# Fitting a nanobody to a mixed surface of the toxin HicA

The site examined here on HicA, a toxin from Cyanobacteriota, posed a problem of mixed chemistry. Leucines and isoleucines lay among acidic, basic and small polar residues, spread mostly over helices and loops. A binder had to cover nonpolar surface without stripping water from charged groups and leaving them unpaired.

Target sequence: MSNFPSVKAKDFIKVLEKLSFYLDRQKGSHAIYKDSHGKRVVVPIHSGKDLKQGTLMGMIQDIGIDKETFFELLGK

Starting nanobody (VHH) sequence: EVQLLESGGGEVQPGGSLRLSCAASGFTGSPYSMSWYRQAPGKQREWVSVITESGVAVYAESVKGRFTISRDNAKNTLYLQMSSLRAEDTAVYYCTSSGKAAGGGGEKHRYWGQGTLVTVKP

Computed backbone of the complex, before any changes:
């Protein structure tokens, strides 16, 4: 569909923190983040590896913002 | 059909205030995050602020402390309270949101309003 800059799990987590998500728990290589309103996103924690585009798109959708907003929050 | 209709733009002196509104209609289900962007003549459109469905607001550094974004989910309306306005705030302000159109194919799309002009004049 479209090309993205590469995004690592730690970069995604920075955006989650700006949106007031917190780490709820970690299950193996997956971290579960929640906000105070029950929204939930699962972040694959694979150090140094870029999130696959399909996974990233699903995660952006789970937090309820569009991709343009996500990249603005990331610092673009 | 999805509609985002901005209003509240106009001329104001430096240091003045304006409140922009954006009425949203035609979405299925709960509203998604809503944002303001602006475009000054000859410049690229720039992000101003976002408010999430749950009310968390984030601002561009250039407007932090001067602008306040809010939403009324019952009226499906987004607001931008602008104060301490400066000449560099002159721009067309656009409302945008993503969501699924009522009666559409179920895909999430990003929709834009037509914009409302804010002019800050000495």
């Amino acid at each position: 569909m479209s090309n993205f800059p590469s995004v690592k799990a730690k970069d995604f987590i920075k955006v989650l923190e700006k949106l007031s998500f917190y780490l709820d728990r970690q299950k193996g290589s997956h971290a579960i983040y929640k906000d105070s309103h029950g929204k939930r996103v699962v972040v694959p924690i694979h150090s140094g590896k870029d999130l696959k585009q399909g996974t990233l798109m699903g995660m952006i959708q789970d937090i309820g913002i569009d991709k343009e907003t996500f990249f603005e929050l990331l610092g673009k | 059909e999805v509609q985002l209709l901005e209003s509240g733009g106009g001329e104001v002196q430096p240091g003045g205030s304006l409140r922009l509104s954006c009425a949203a209609s035609g979405f299925t289900g709960s509203p998604y995050s809503m944002s303001w962007y602006r475009q000054a003549p000859g410049k690229q459109r720039e992000w101003v602020s976002v408010i999430t469905e749950s009310g968390v607001a984030v601002y561009a550094e250039s407007v932090k402390g001067r602008f306040t974004i809010s939403r009324d989910n019952a009226k499906n309306t987004l607001y931008l309270q602008m104060s301490s306005l400066r000449a560099e705030d002159t721009a067309v302000y656009y409302c945008t949101s993503s969501g699924k159109a009522a009666g559409g194919g179920g895909e999430k799309h990003r929709y834009w309003g037509q914009g409302t002009l804010v002019t800050v004049k000495p």

All structures and binding effects described here were predicted by computation, not measured. Residues were numbered sequentially along each chain, not by an antibody scheme.

At the start, the binder's CDR1 residue Y32 rested on target G64. In CDR2, V50, S54, V56 and V58 met target T69, H37, L19 and L73, respectively. Framework W47 lay against target E72 and L73, while S98 and R110 of CDR3 engaged target D66. A script chose the binder substitutions and applied them to the best design so far, called the template.

## Trial 1: V58L+S98P

V58L+S98P was predicted to destabilize the complex severely. In the template, V58 lay against target L73 and S98 hydrogen-bonded to target D66, whereas the variant could not be placed reliably. Proline removed the hydroxyl and constrained the CDR3 backbone, and leucine lengthened a side chain already in contact. Either could have caused the loss.

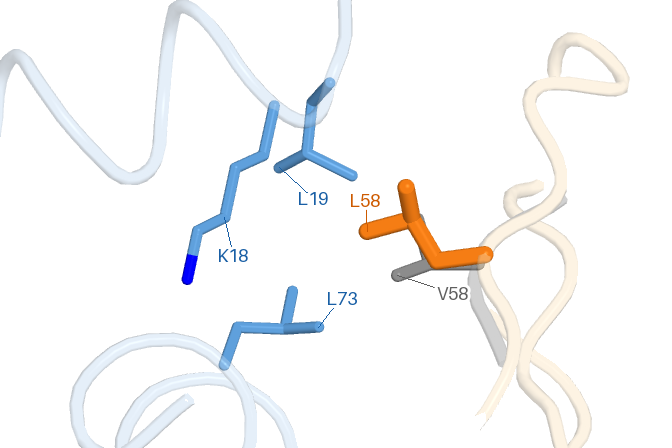
V58L near target K18, L19 and L73, with the old side chain gray, the new one orange and target residues blue. These views use one predicted model apiece and draw its polar contacts as dashes; the text follows the consensus of the predictions, so the two can differ.

## Trial 2: Y32F

With Y32F, the modelled interaction stayed about the same. Tyrosine had rested on target G64, which phenylalanine only grazed. The hydroxyl apparently contributed little in this arrangement, and the template kept Y32.

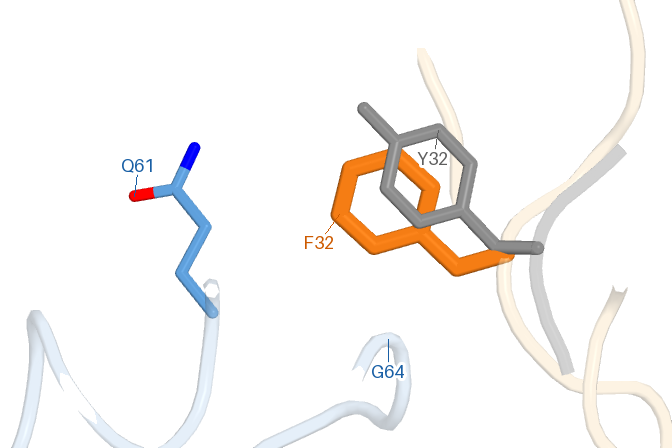
Y32F beside target Q61 and G64.

## Trial 3: V50S

V50S gave a poorer predicted binder. Valine had sat against target T69, and with serine no dependable binding geometry emerged. A smaller, polar side chain probably gave up useful nonpolar contact while adding a hydroxyl that was costly to bury.

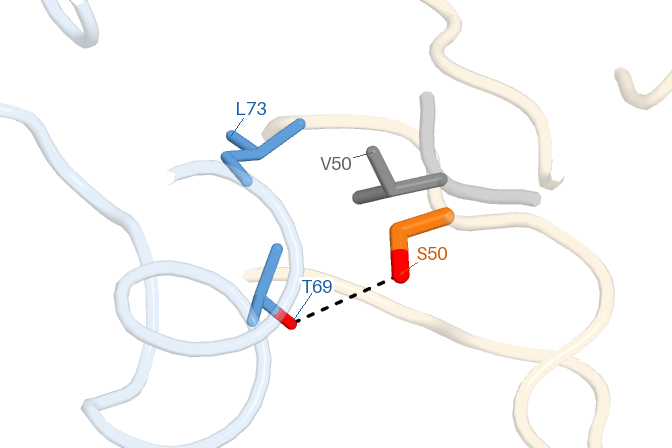
V50S with target T69 and L73.

## Trial 4: E53L+V58I

The CDR2 pair E53L+V58I was disfavored by the calculation. E53 had no consistent partner on the target, V58 touched target L73, and the variant's placement was uncertain. The extra carbon at position 58 may have fitted badly, or replacing a charge with leucine may have disturbed the loop. The trial could not separate these effects.

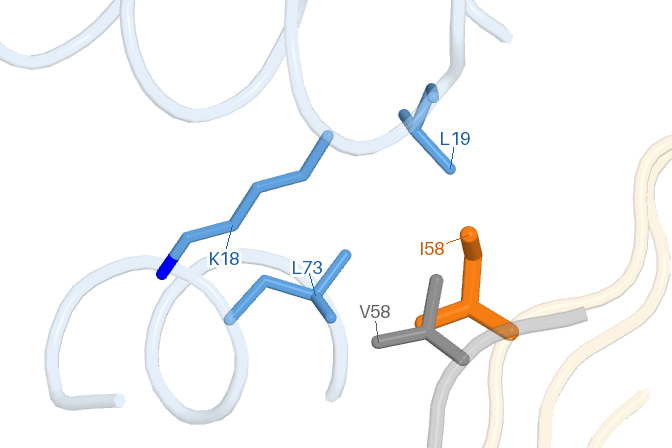
V58I near target K18, L19 and L73.

## Trial 5: S98D

S98D made the nanobody less likely to bind, by the model. Serine had hydrogen-bonded to target D66, and the aspartate variant yielded no trustworthy complex. Charge repulsion was the likely reason, since the substitution would have set one carboxylate beside another.

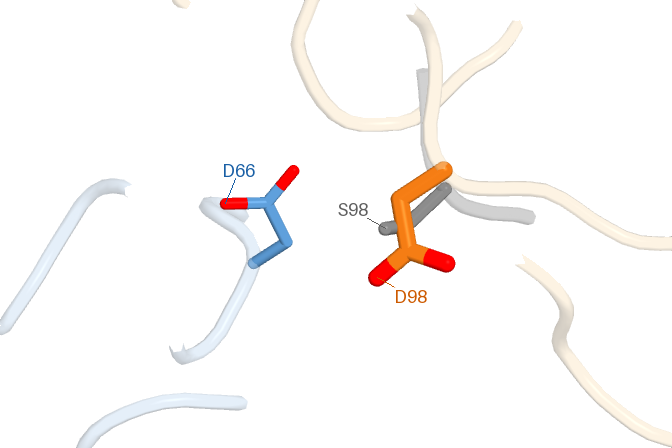
S98D next to target D66.

## Trial 6: S33L+H109R

After S33L+H109R, the modelled interaction got weaker. S33 in CDR1 had only brushed target G64, I65 and D66, and H109 in CDR3 had no lasting target contact. Neither replacement could be located with confidence, so the contacts did not explain the loss or show which substitution caused it.

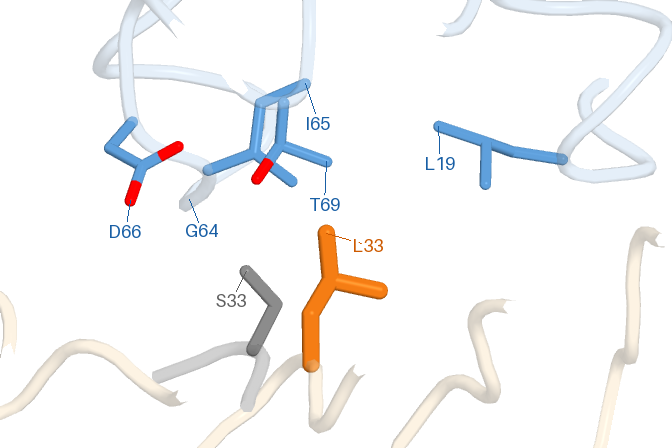
S33L among target L19, G64, I65, D66 and T69.

## Trial 7: V56K

V56K was predicted to destabilize the complex. Valine had covered target L19, and the lysine variant had no well-defined position on the target. A charged, flexible side chain was probably a poor partner for that leucine, particularly with the like charge of target K18 nearby.

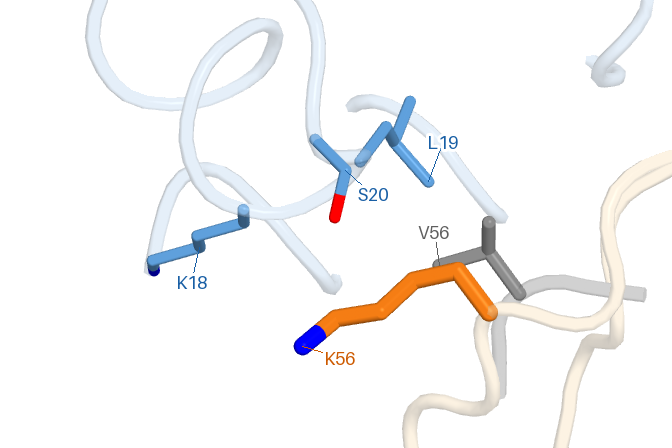
V56K alongside target K18, L19 and S20.

## Trial 8: V50W

V50W produced a far poorer predicted binder. Valine had contacted target T69, but no reliable arrangement was found with tryptophan, whose indole was probably too large for the space. Together with V50S, this suggested that position 50 suited a compact nonpolar side chain. The starting design remained the template.

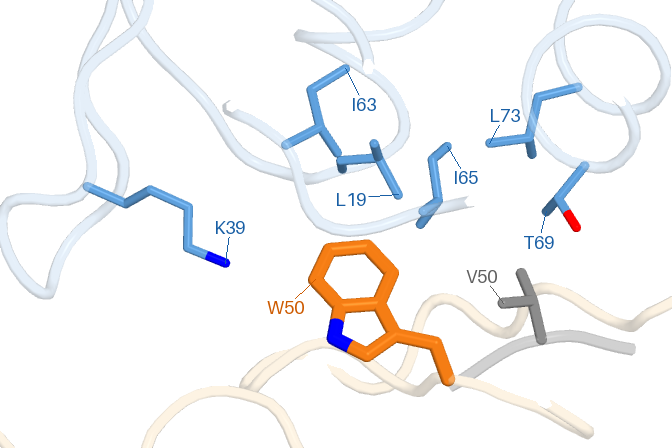
V50W with target L19, K39, I63, I65, T69 and L73.

## Trial 9: S98I+K108L

The CDR3 pair S98I+K108L was predicted to stabilize the complex. I98 gave up serine's hydrogen bond to target D66 but stayed against that residue and also reached target I65. L108 settled on target Q61, whereas lysine had found no steady partner.

The added packing plausibly outweighed the lost hydrogen bond, although neither substitution was tested alone. The result also implied that the serine hydroxyl was dispensable in this setting, consistent with repulsion as the trouble in S98D. Both substitutions entered the template.

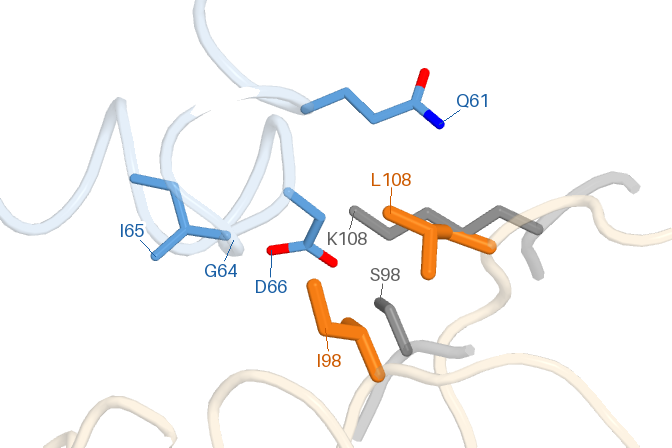
S98I+K108L with target Q61, G64, I65 and D66.

## Trial 10: V56F

V56F was strongly disfavored by the calculation. In the updated template, V56 lay on target L19 and S20, and the phenylalanine variant could not be positioned convincingly. Hydrophobicity alone was evidently insufficient. Lysine and phenylalanine both reach farther than valine, so limited room could have explained both results.

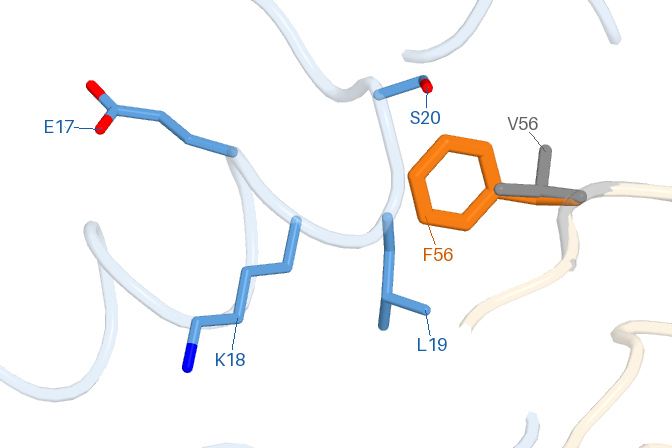
Overlay of V56F near target E17, K18, L19 and S20.

## Trial 11: L108Y

With L108Y, the nanobody became much less likely to bind, by the model. Leucine had leaned on target Q61, while tyrosine left the binding mode unresolved. The rigid ring may have fitted poorly or altered the CDR3 conformation, but the old contact did not readily account for so large a loss.

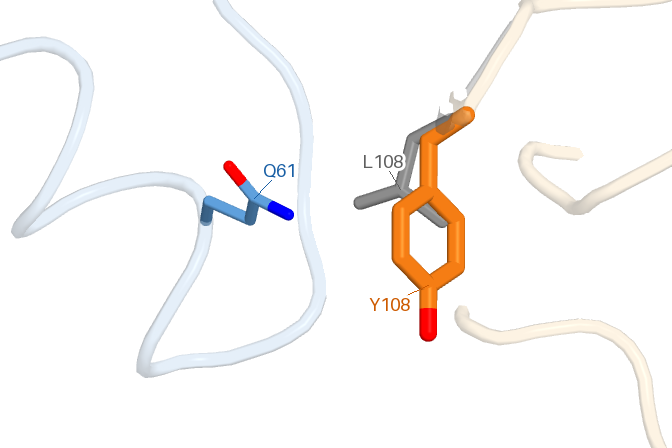
Overlay of L108Y beside target Q61.

## Trial 12: V56M+V58W

V56M+V58W made the modelled interaction much weaker. V56 had met target L19 and S20, V58 had met target L73, and no credible geometry replaced those contacts. Enlarging both side chains probably crowded CDR2 against the target's helices, though the share of each was unknown.

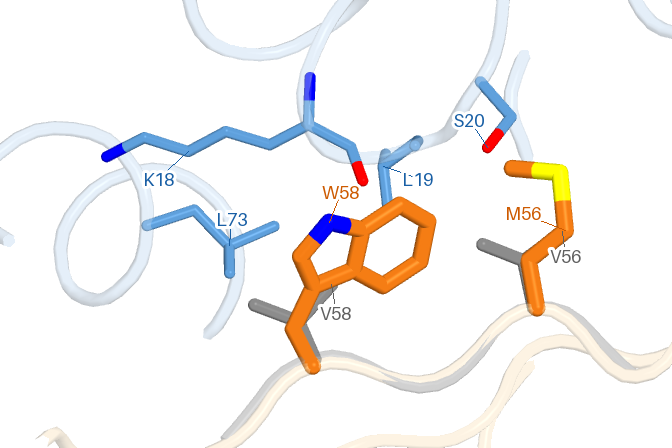
Overlay of V56M+V58W with target K18, L19, S20 and L73.

## Trial 13: V58Y

V58Y was predicted to destabilize the complex greatly. Valine had rested against target L73, and the tyrosine variant had no secure placement. Unlike the earlier changes at position 58, this one stood alone, so the loss belonged to this position. A tight space would have fitted both this result and the paired trials containing leucine, isoleucine or tryptophan.

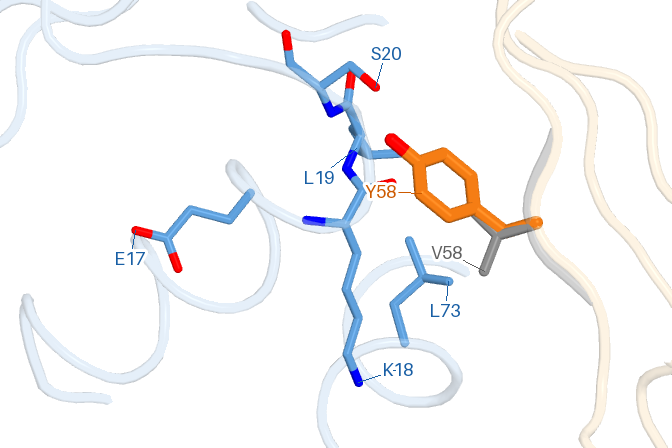
Overlay of V58Y near target E17, K18, L19, S20 and L73.

## Trial 14: S33I

S33I yielded a far better predicted binder. In the template, S33 had touched target I65 and formed a backbone-to-backbone hydrogen bond with target G64. Isoleucine instead lay against target T69, and the nanobody shifted on the site. Binder Y32 left target G64 for the nonpolar side chains of L19, I63 and I65, while binder W47 lost contact with target L73 and K76.

Much of the gain may therefore have been indirect, arising from a better seat for the neighboring aromatic ring. Leucine had brought no such gain in trial 6, but it branches differently, came with H109R and was tested on an earlier template. S33I was carried forward.

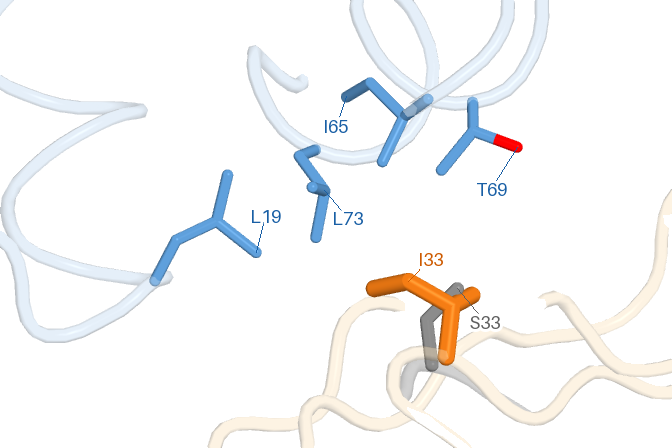
Overlay of S33I with target L19, I65, T69 and L73.

## Trial 15: I33P

I33P was heavily disfavored by the calculation. Isoleucine had pressed on target T69, and with proline the model gave no clear orientation. Proline's ring restricts the backbone and removes its amide hydrogen, so it may have distorted CDR1 and displaced binder Y32 as well as shortening the reach of position 33.

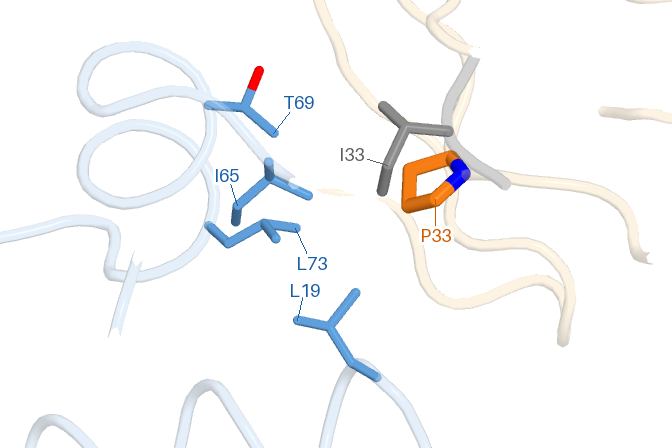
Overlay of I33P with target L19, I65, T69 and L73.

## Trial 16: E53L+I98L

Under E53L+I98L, the modelled interaction got much weaker. In this template E53 hydrogen-bonded to target H37, whereas L53 made no consistent contact. L98 kept the contact with target I65 and added T69.

Elsewhere, binder S35 gained a hydrogen bond to target E72, and binder Y37 and W47 gained packing against target E72 and G75, respectively. However, binder Y32 lost target I63, binder T52 lost target L19, and binder S54 lost its hydrogen bond to target S20. The new contacts apparently did not compensate for loosening CDR1 and CDR2. E53L had also appeared in trial 4 but was never isolated, so it could not take the blame alone.

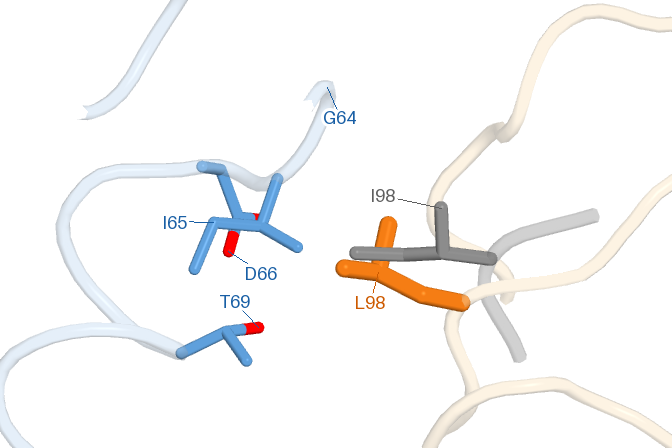
I98L among target G64, I65, D66 and T69.

## Trial 17: Y32M+V58Y

Y32M+V58Y left the nanobody far less likely to bind, by the model. Y32 had nestled among target L19, K39, I63 and I65, with V58 on target L73, and the variant's contacts could not be assigned. Methionine may have replaced the broad ring poorly, but V58Y alone had been very damaging on the previous template and could have explained the result.

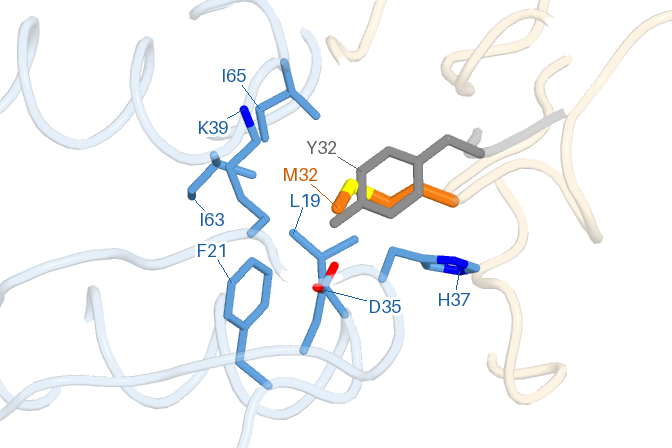
Y32M with target L19, F21, D35, H37, K39, I63 and I65.

## Trial 18: R110D

R110D was predicted to destabilize the complex sharply. Arginine had formed a salt bridge with target D66 and a hydrogen bond with target T69, and no convincing complex emerged with aspartate. The shorter, oppositely charged side chain probably lost these interactions and repelled target D66. The template kept R110.

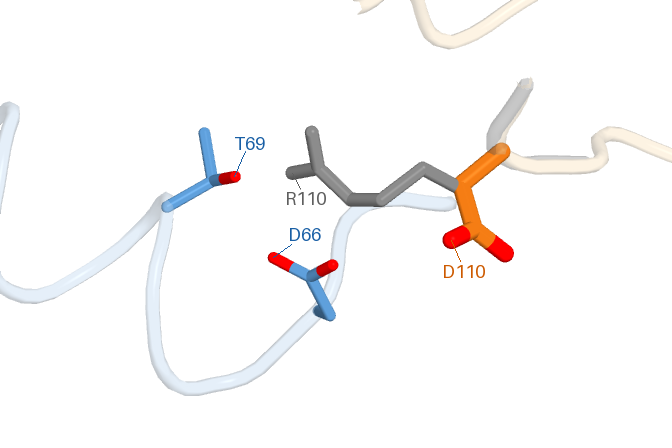
Overlay of R110D beside target D66 and T69.

## The final design

The best design was the template from trial 14. It carried S33I+S98I+K108L and was a far better predicted binder than the start, with a confidently modelled interface.

Final sequence: EVQLLESGGGEVQPGGSLRLSCAASGFTGSPYIMSWYRQAPGKQREWVSVITESGVAVYAESVKGRFTISRDNAKNTLYLQMSSLRAEDTAVYYCTSIGKAAGGGGELHRYWGQGTLVTVKP

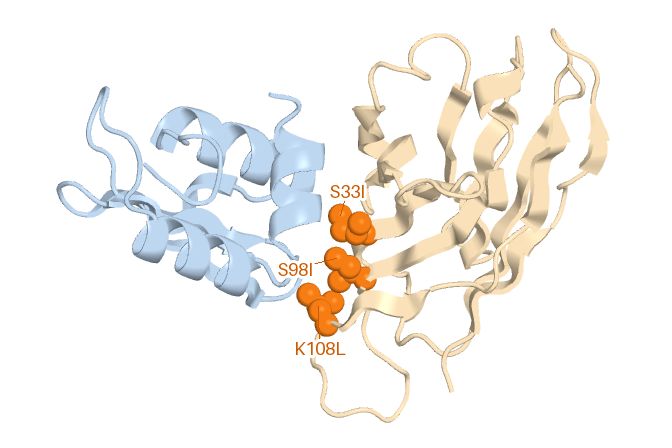
The whole final complex, with the target pale blue, the binder pale orange and the side chains of S33I+S98I+K108L as orange spheres.

## What the predictions favored for HicA

The predictions favored compact, branched nonpolar side chains over the target's hydrophobic patch and its edge. Binder I33 lay on target T69, I98 on target I65, V50 and V58 on target L73, and V56 on target K18. The aromatic ring of binder Y32 sat among target L19, K39, I63 and I65, with binder T52 also on target L19. Isoleucine at position 33 gave the clearest individual gain. I98 was favored jointly with L108, which ended against target G64.

Around this packing, the favored design supplied polar partners, notably a positive side chain at position 110 for target D66. Binder E53 and S54 hydrogen-bonded to target H37 and S20, respectively, and framework Y37 and W47 to target E72, although these bonds were not tested individually.

The calculation disfavored aromatic bulk at binder positions 50, 56, 58 and 108, serine at 50, lysine at 56, proline at 33, and aspartate at 98 or 110, near target D66. Overall, it favored nonpolar side chains sized to the available space, with complementary charge and hydrogen bonds beside them.